A tryptophan on a strand marks one side of the binding site on this target, an MmcQ/YjbR family DNA-binding protein from Pseudomonadota. The site also offers other hydrophobic strand residues, several basic side chains and a loop with two adjacent histidines. The binder is a helical miniprotein of 64 residues. All structures and binding effects described here are computed, and none has been measured.

Target sequence: MKYSTVRTFAMSLPDVSDEPHHNFGSFRVKGKIFVTVPPGEEFIHIFIPDERRDEVLELYSSFAEKLLWGSKVLGVRVQLARADAAVVKRLVRQAWEHKAPKRKGA

Starting binder: SEREEKLADLESDYDFVIVQMEYYEELIRNSSSEEERARARKILRSLKKEKRELYEQIMALKNQ

Co-folded model of the target and the binder:
Amino acid sequence: MKYSTVRTFAMSLPDVSDEPHHNFGSFRVKGKIFVTVPPGEEFIHIFIPDERRDEVLELYSSFAEKLLWGSKVLGVRVQLARADAAVVKRLVRQAWEHKAPKRKGA
Amino acid sequence: SEREEKLADLESDYDFVIVQMEYYEELIRNSSSEEERARARKILRSLKKEKRELYEQIMALKNQ
Repeated sequence: MKYSTVRTFAMSLPDVSDEPHHNFGSFRVKGKIFVTVPPGEEFIHIFIPDERRDEVLELYSSFAEKLLWGSKVLGVRVQLARADAAVVKRLVRQAWEHKAPKRKGA
Repeated sequence: SEREEKLADLESDYDFVIVQMEYYEELIRNSSSEEERARARKILRSLKKEKRELYEQIMALKNQ
């Protein structure tokens, strides 16, 4: 899938801002990061909850891998060229839900 | 609480700095271009400063 499709979908979610930093893209919901974009837009980092991460790595290992910091897994790294658009959109929404403040009347 | 919300924001920024530092550290290790490595080192120095500043703010809030 193309990065432009990811950007369009992420920006369609409530309270999202696109805030570049040191050549990385970043998508934030009320200041909290849920997706980051390394330079070149070949990959994205999706900050999903731990439970979802293990399922993703089992099912989608052809385009998704662990995003690690020391012993802490922060989320998944997704190669966009090989990724299924419907799967990526679902993961982006899940990361947004995970990082968003509690929603009223959801 | 406001304190818990501020900590969550700072920790989110700290994690992003870590992710960026790992990218640029890998770039320095793997690039064959001295120009590219030099640019990455400059960015990495800025990121190290940001990491320290965020860590200090996080610790200050935890000590309140």

The binder's first helix supplies most of the starting interface, while its second reaches target His21 and His22. Each variant is built on, and compared with, the best design so far, called the parent.

## Variant 1: E50H

E50H is predicted to be harmful. On the binder's second helix, Glu50 hydrogen bonds to target His21 and His22, whereas histidine only grazes His21. Binder Gln20 gains contact with His21, but this apparently cannot replace a carboxylate that serves both rings.

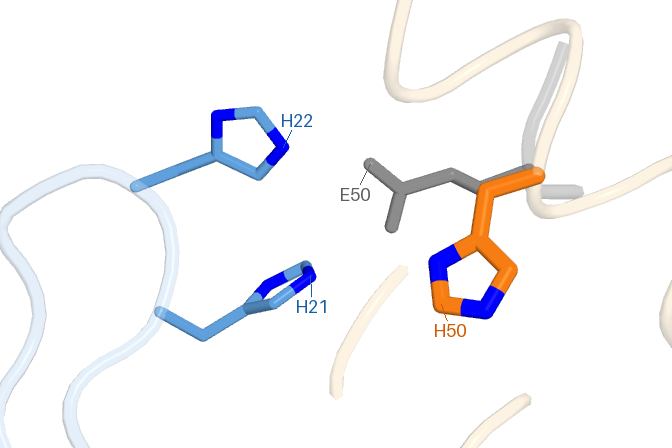
E50H beside target His21 and His22, with the old side chain gray, the new one orange and target residues blue. In every panel, a dashed line is a polar contact in that particular model; the description keeps to bonds found in a majority of the models.

## Variant 2: V19A and E22K

Together, V19A and E22K are expected to reduce affinity greatly. In the parent's first helix, Val19 lightly touches a largely hydrophobic target patch including Phe24, Phe47 and Leu67, and Glu22 skims target Trp69. The variant has no reliable modelled placement. Alanine may underfill the patch, or lysine may suit this basic site poorly.

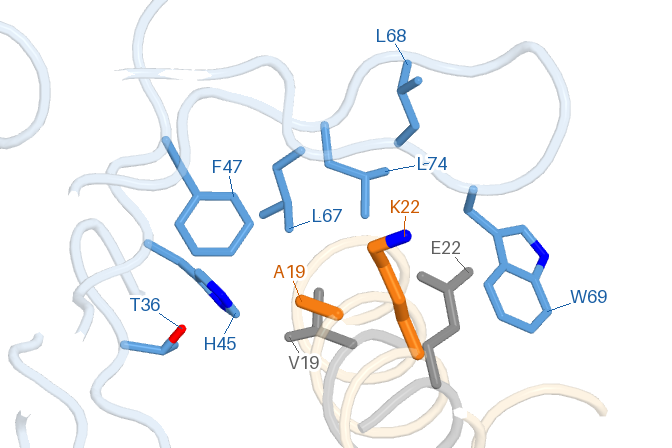
V19A and E22K with target Phe47, Leu67, Trp69 and their neighbors.

## Variant 3: Q20L and Y23N

The variant carrying Q20L and Y23N is predicted to bind far more weakly. Binder Gln20 hydrogen bonds to target His21 and rests against Phe24, while binder Tyr23 covers target Phe24, Pro38 and Pro39. No dependable complex emerges after the swaps. Losing the amide, the aromatic ring or both could be responsible.

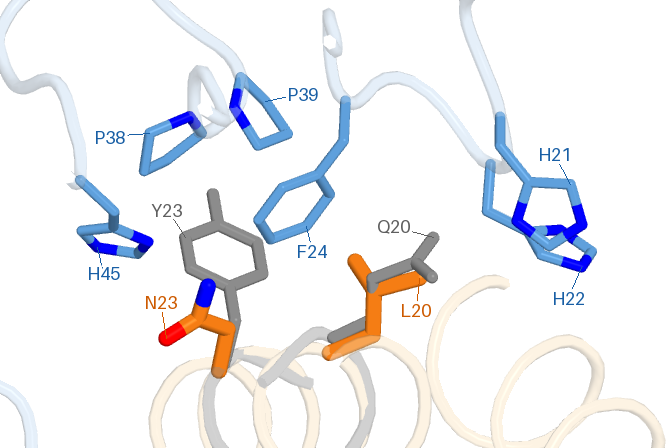
Q20L and Y23N overlaid on the parent's pose, near target His21, Phe24, Pro38 and Pro39.

## Variant 4: E22W and L47Y

Pairing E22W with L47Y is predicted to be very harmful. The parent's Glu22 only brushes the target around Trp69, and its Leu47 leans on target His22. Two larger rings may crowd these spots, but the variant's position is too uncertain to implicate either.

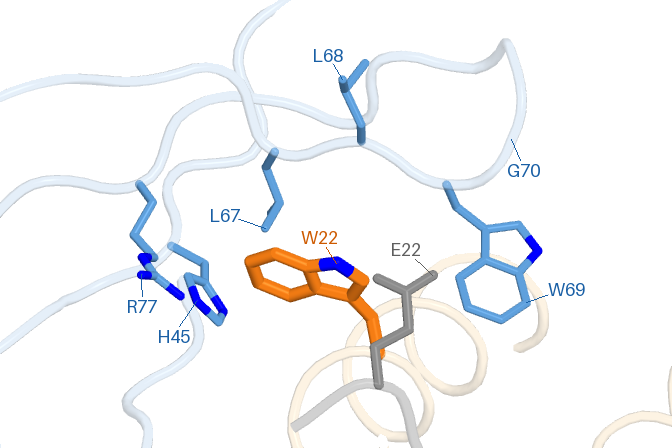
E22W near target Leu68, Trp69 and Gly70.

## Variant 5: Y24M

Y24M is expected to reduce affinity. Binder Tyr24 hydrogen bonds to the target's His22 backbone and to Asn23, and lies against target Phe24. Methionine keeps only faint contact with His22 and Phe24. This loop seems to favor a side chain combining a flat ring with a polar tip.

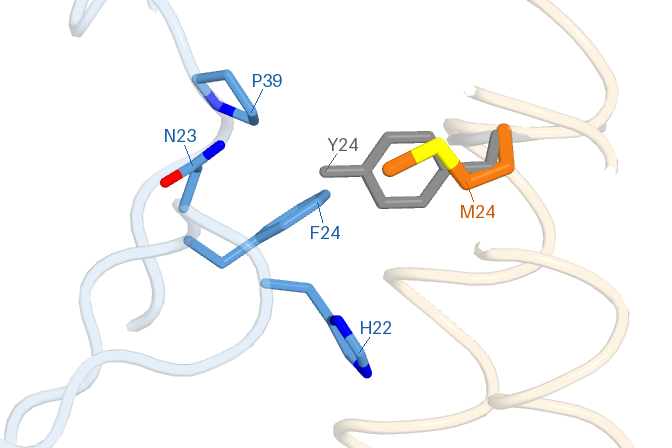
Y24M beside target His22, Asn23 and Phe24.

## Variant 6: D13Q and F16Q

With D13Q and F16Q, the design is predicted to bind much more weakly. In the parent, Asp13 forms a salt bridge with target Arg28, and Phe16 nestles among target His21, Phe24, Ser26, Ile33 and Thr36. The variant cannot be placed with confidence. Replacing the enclosed ring with an amide is a plausible cause, though the swaps are not separated here.

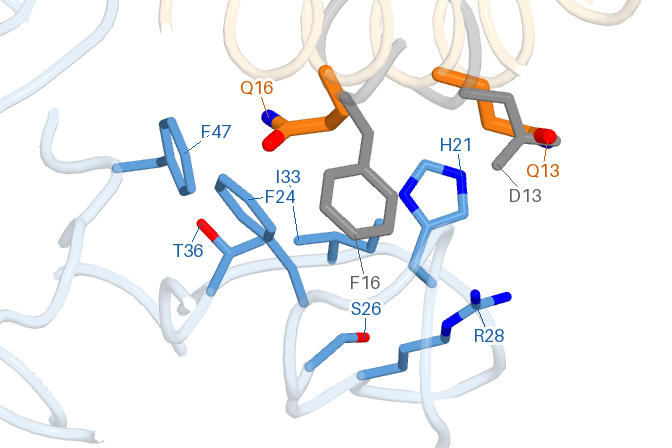
D13Q and F16Q with target His21, Phe24, Arg28 and Ile33.

## Variant 7: E22H

E22H is predicted to be harmless, leaving affinity about unchanged. Histidine settles against target Trp69, which the binder's glutamate only grazed. The closer contact brings no evident benefit, and the starting design remains the parent.

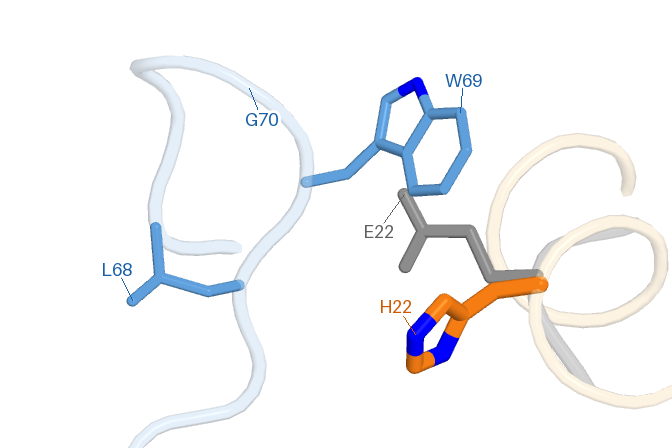
E22H next to target Leu68, Trp69 and Gly70.

## Variant 8: I18L and E25M

The combination of I18L and E25M is expected to enhance affinity greatly. Binder Leu18 retains isoleucine's contact with target Trp69 and also reaches Leu74. Two turns along the helix, Glu25 had no lasting target contact, whereas Met25 meets Trp69, as binder Met21 now does too. Surrounding the indole with nonpolar side chains probably buries more hydrophobic surface, although neither swap can be credited alone. Both are carried forward.

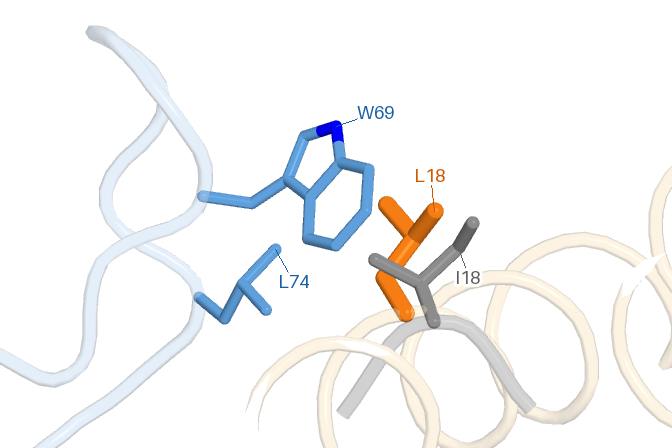
I18L with target Trp69 and Leu74.

## Variant 9: D9Q and L47T

Adding D9Q and L47T gives a design predicted to bind more tightly. Binder position 9 gives up its salt bridge to target Lys32, and glutamine instead touches Gly31 and hydrogen bonds to its backbone, perhaps thanks to its longer reach. Binder Thr47 contacts target His22 as leucine did. Elsewhere, binder Val19 gains packing with target Phe24 and Phe47, while binder Gln20 loses a hydrogen bond to His21. The individual contributions are unresolved, and both swaps join the parent.

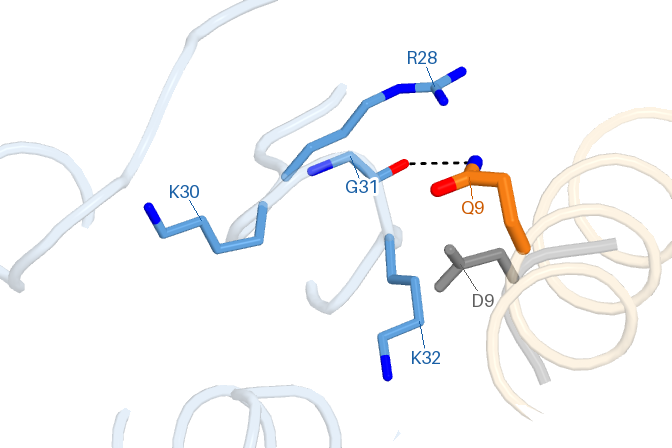
D9Q beside target Lys30, Gly31 and Lys32.

## Variant 10: F16Y and I43M

F16Y with I43M is predicted to be strongly harmful. Binder Tyr16 keeps phenylalanine's contacts and adds hydrogen bonds to the target backbone at His21 and Phe24, while binder Met43 still touches target His22. However, binder Tyr24 loses its hold on target Asn23 and Phe24. Burying a hydroxyl may cost more than its bonds return, but the methionine could also be responsible.

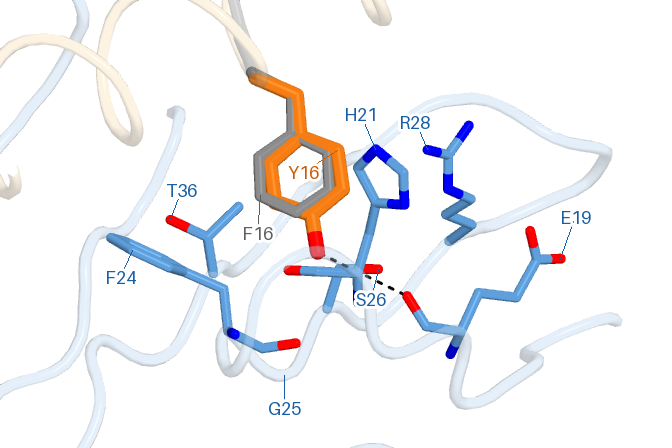
F16Y among target His21, Phe24, Ser26 and Thr36.

## Variant 11: Q20Y

On its own, Q20Y is expected to reduce affinity sharply. Tyrosine contacts target His22 and Phe24, just as glutamine does. Around it, binder Tyr24 loses its hydrogen bond to the His22 backbone, binder Phe16 leaves target Ser26, and binder Val19 trades Phe24 for target His45 and Leu74. The bulky ring may displace the helix, at a cost that a new salt bridge from binder Glu26 to target Arg77 does not offset.

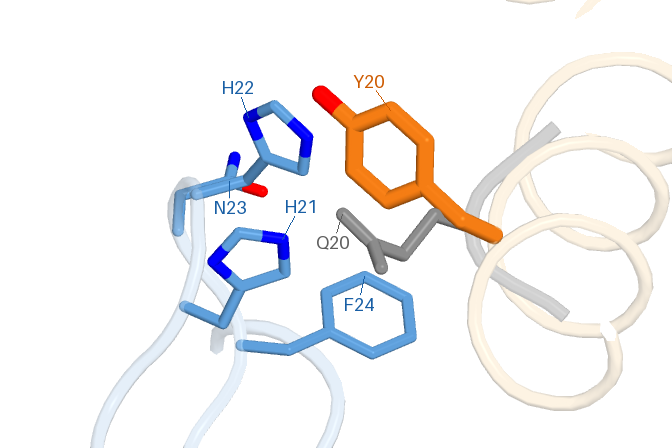
Q20Y alongside target His21, His22, Asn23 and Phe24.

## Variant 12: D13M

D13M is predicted to be helpful. The salt bridge to target Arg28 gives way to methionine packing against His21 and Ile33, both of which also flank binder Phe16. Nearby, binder Glu5 and Ala8 engage target Lys32, and binder Gln9 hydrogen bonds to the target's Lys30 backbone. Extending the nonpolar cluster appears to be worth more than the charge pair. Met13 is carried forward.

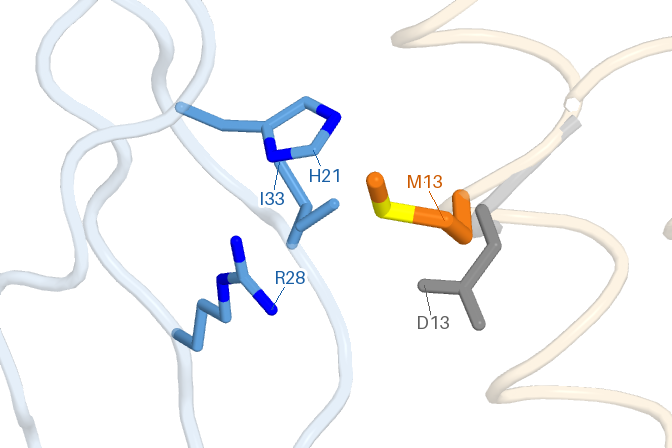
D13M with target His21, Arg28 and Ile33.

## Variant 13: E22V

The E22V variant is predicted to bind more weakly. In this parent, Glu22 already rests on target Trp69; valine keeps that contact and adds Leu67, while contacts earlier in the helix are both gained and lost. These changes do not clearly explain the result. Valine's low preference for helices may contribute.

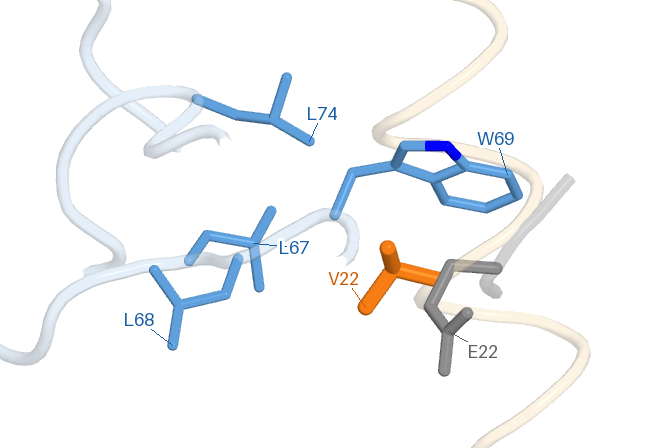
E22V near target Leu67, Trp69 and Leu74.

## Variant 14: A8Q and T47H

A8Q and T47H together are expected to reduce affinity. Binder Gln8 adds a hydrogen bond to target Lys32, which alanine only touched, and binder His47 keeps threonine's contact with target His22. Meanwhile, binder Gln20 loses its contacts with the His21 backbone and His22, and binder Tyr24 its bond to target Asn23. A looser fit at this loop may outweigh the added bond.

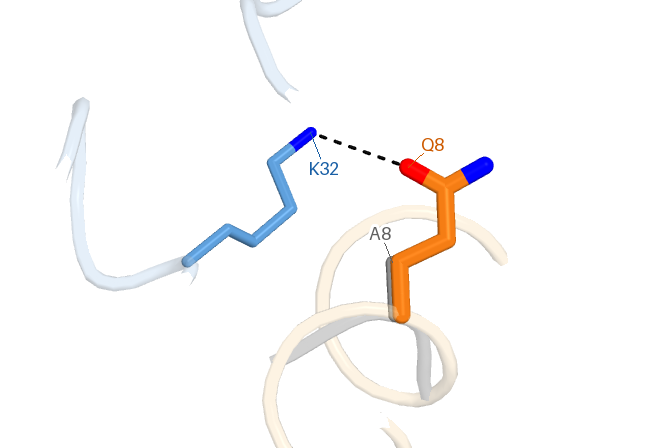
A8Q beside target Lys32.

## Variant 15: S12Y and T47Y

Introducing S12Y and T47Y is predicted to be very harmful. The parent's small Ser12 sits close enough to hydrogen bond to the backbone of target Ile33, and its Thr47 adjoins target His22. The variant yields no trustworthy bound arrangement. Tyrosine may be too large at either spot; it also appears at position 47 in variant 4, but never alone.

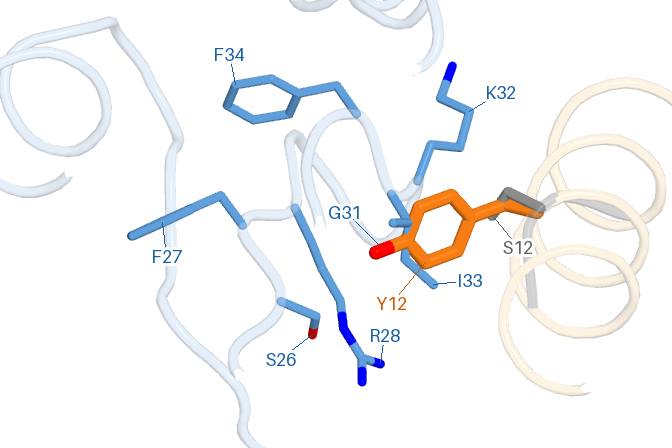
S12Y overlaid on the parent's pose, near target Arg28, Lys32 and Ile33.

## Variant 16: Q20E and E50L

With Q20E and E50L, the binder is predicted to bind far more weakly. The parent's Gln20 hydrogen bonds to the backbone of target His21, and its Glu50 to both His21 and His22. Where the variant sits is uncertain. Glutamate lacks glutamine's hydrogen bond donor and leucine has no polar side-chain group, so either swap could undo bonding to the loop.

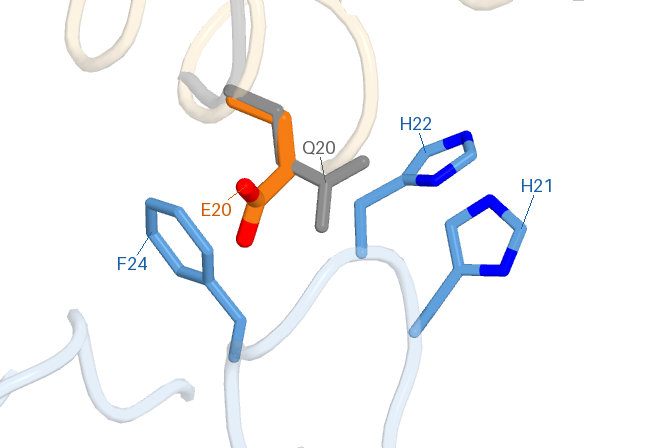
Q20E overlaid on the parent's pose, with target His21, His22 and Phe24.

## What the target wants

The best design is variant 12, which carries D9Q, D13M, I18L, E25M and L47T. It is predicted to bind much more tightly than the start, and its interface is modelled with confidence.

Final binder: SEREEKLAQLESMYDFVLVQMEYYMELIRNSSSEEERARARKILRSTKKEKRELYEQIMALKNQ

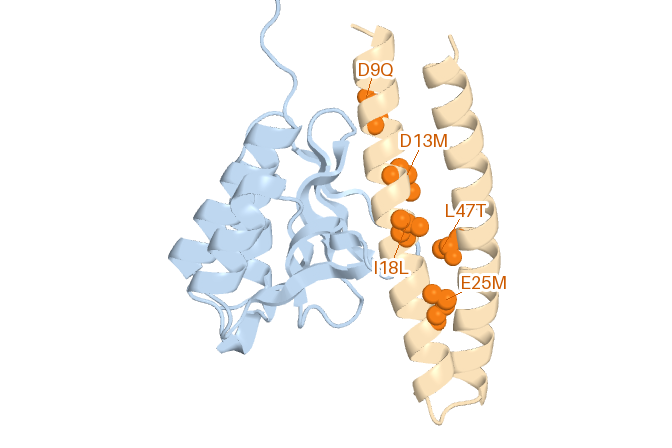
The final complex, with the target pale blue, the binder pale orange and side chains that differ from the start as orange spheres.

The predictions favor a first helix that lays nonpolar side chains across the target's strands. Binder Leu18, Met21 and Met25 gather around target Trp69, binder Val19 meets target Phe47 and Leu67, and binder Met13 and Phe16 share target His21 and Ile33. Salt bridges from binder positions 9 and 13 appear dispensable, and the favored design reaches the nearby target backbone through hydrogen bonds from Gln9 and a small Ser12.

At the target's histidine loop, the predictions favor polar partners: an amide at binder position 20, tyrosine at 24 and a carboxylate at 50, with a compact residue at 47 and the binder's Tyr23 covering the neighboring prolines.

The single swaps to avoid are Q20Y, E22V, Y24M and E50H. Changing binder Phe16 or Tyr23, shrinking Val19, or placing rings at 12 or 47 also looks unfavorable, though that evidence comes only from paired swaps. Added contacts do not guarantee better predicted affinity, particularly when existing hydrogen bonds to the histidine loop are lost in exchange.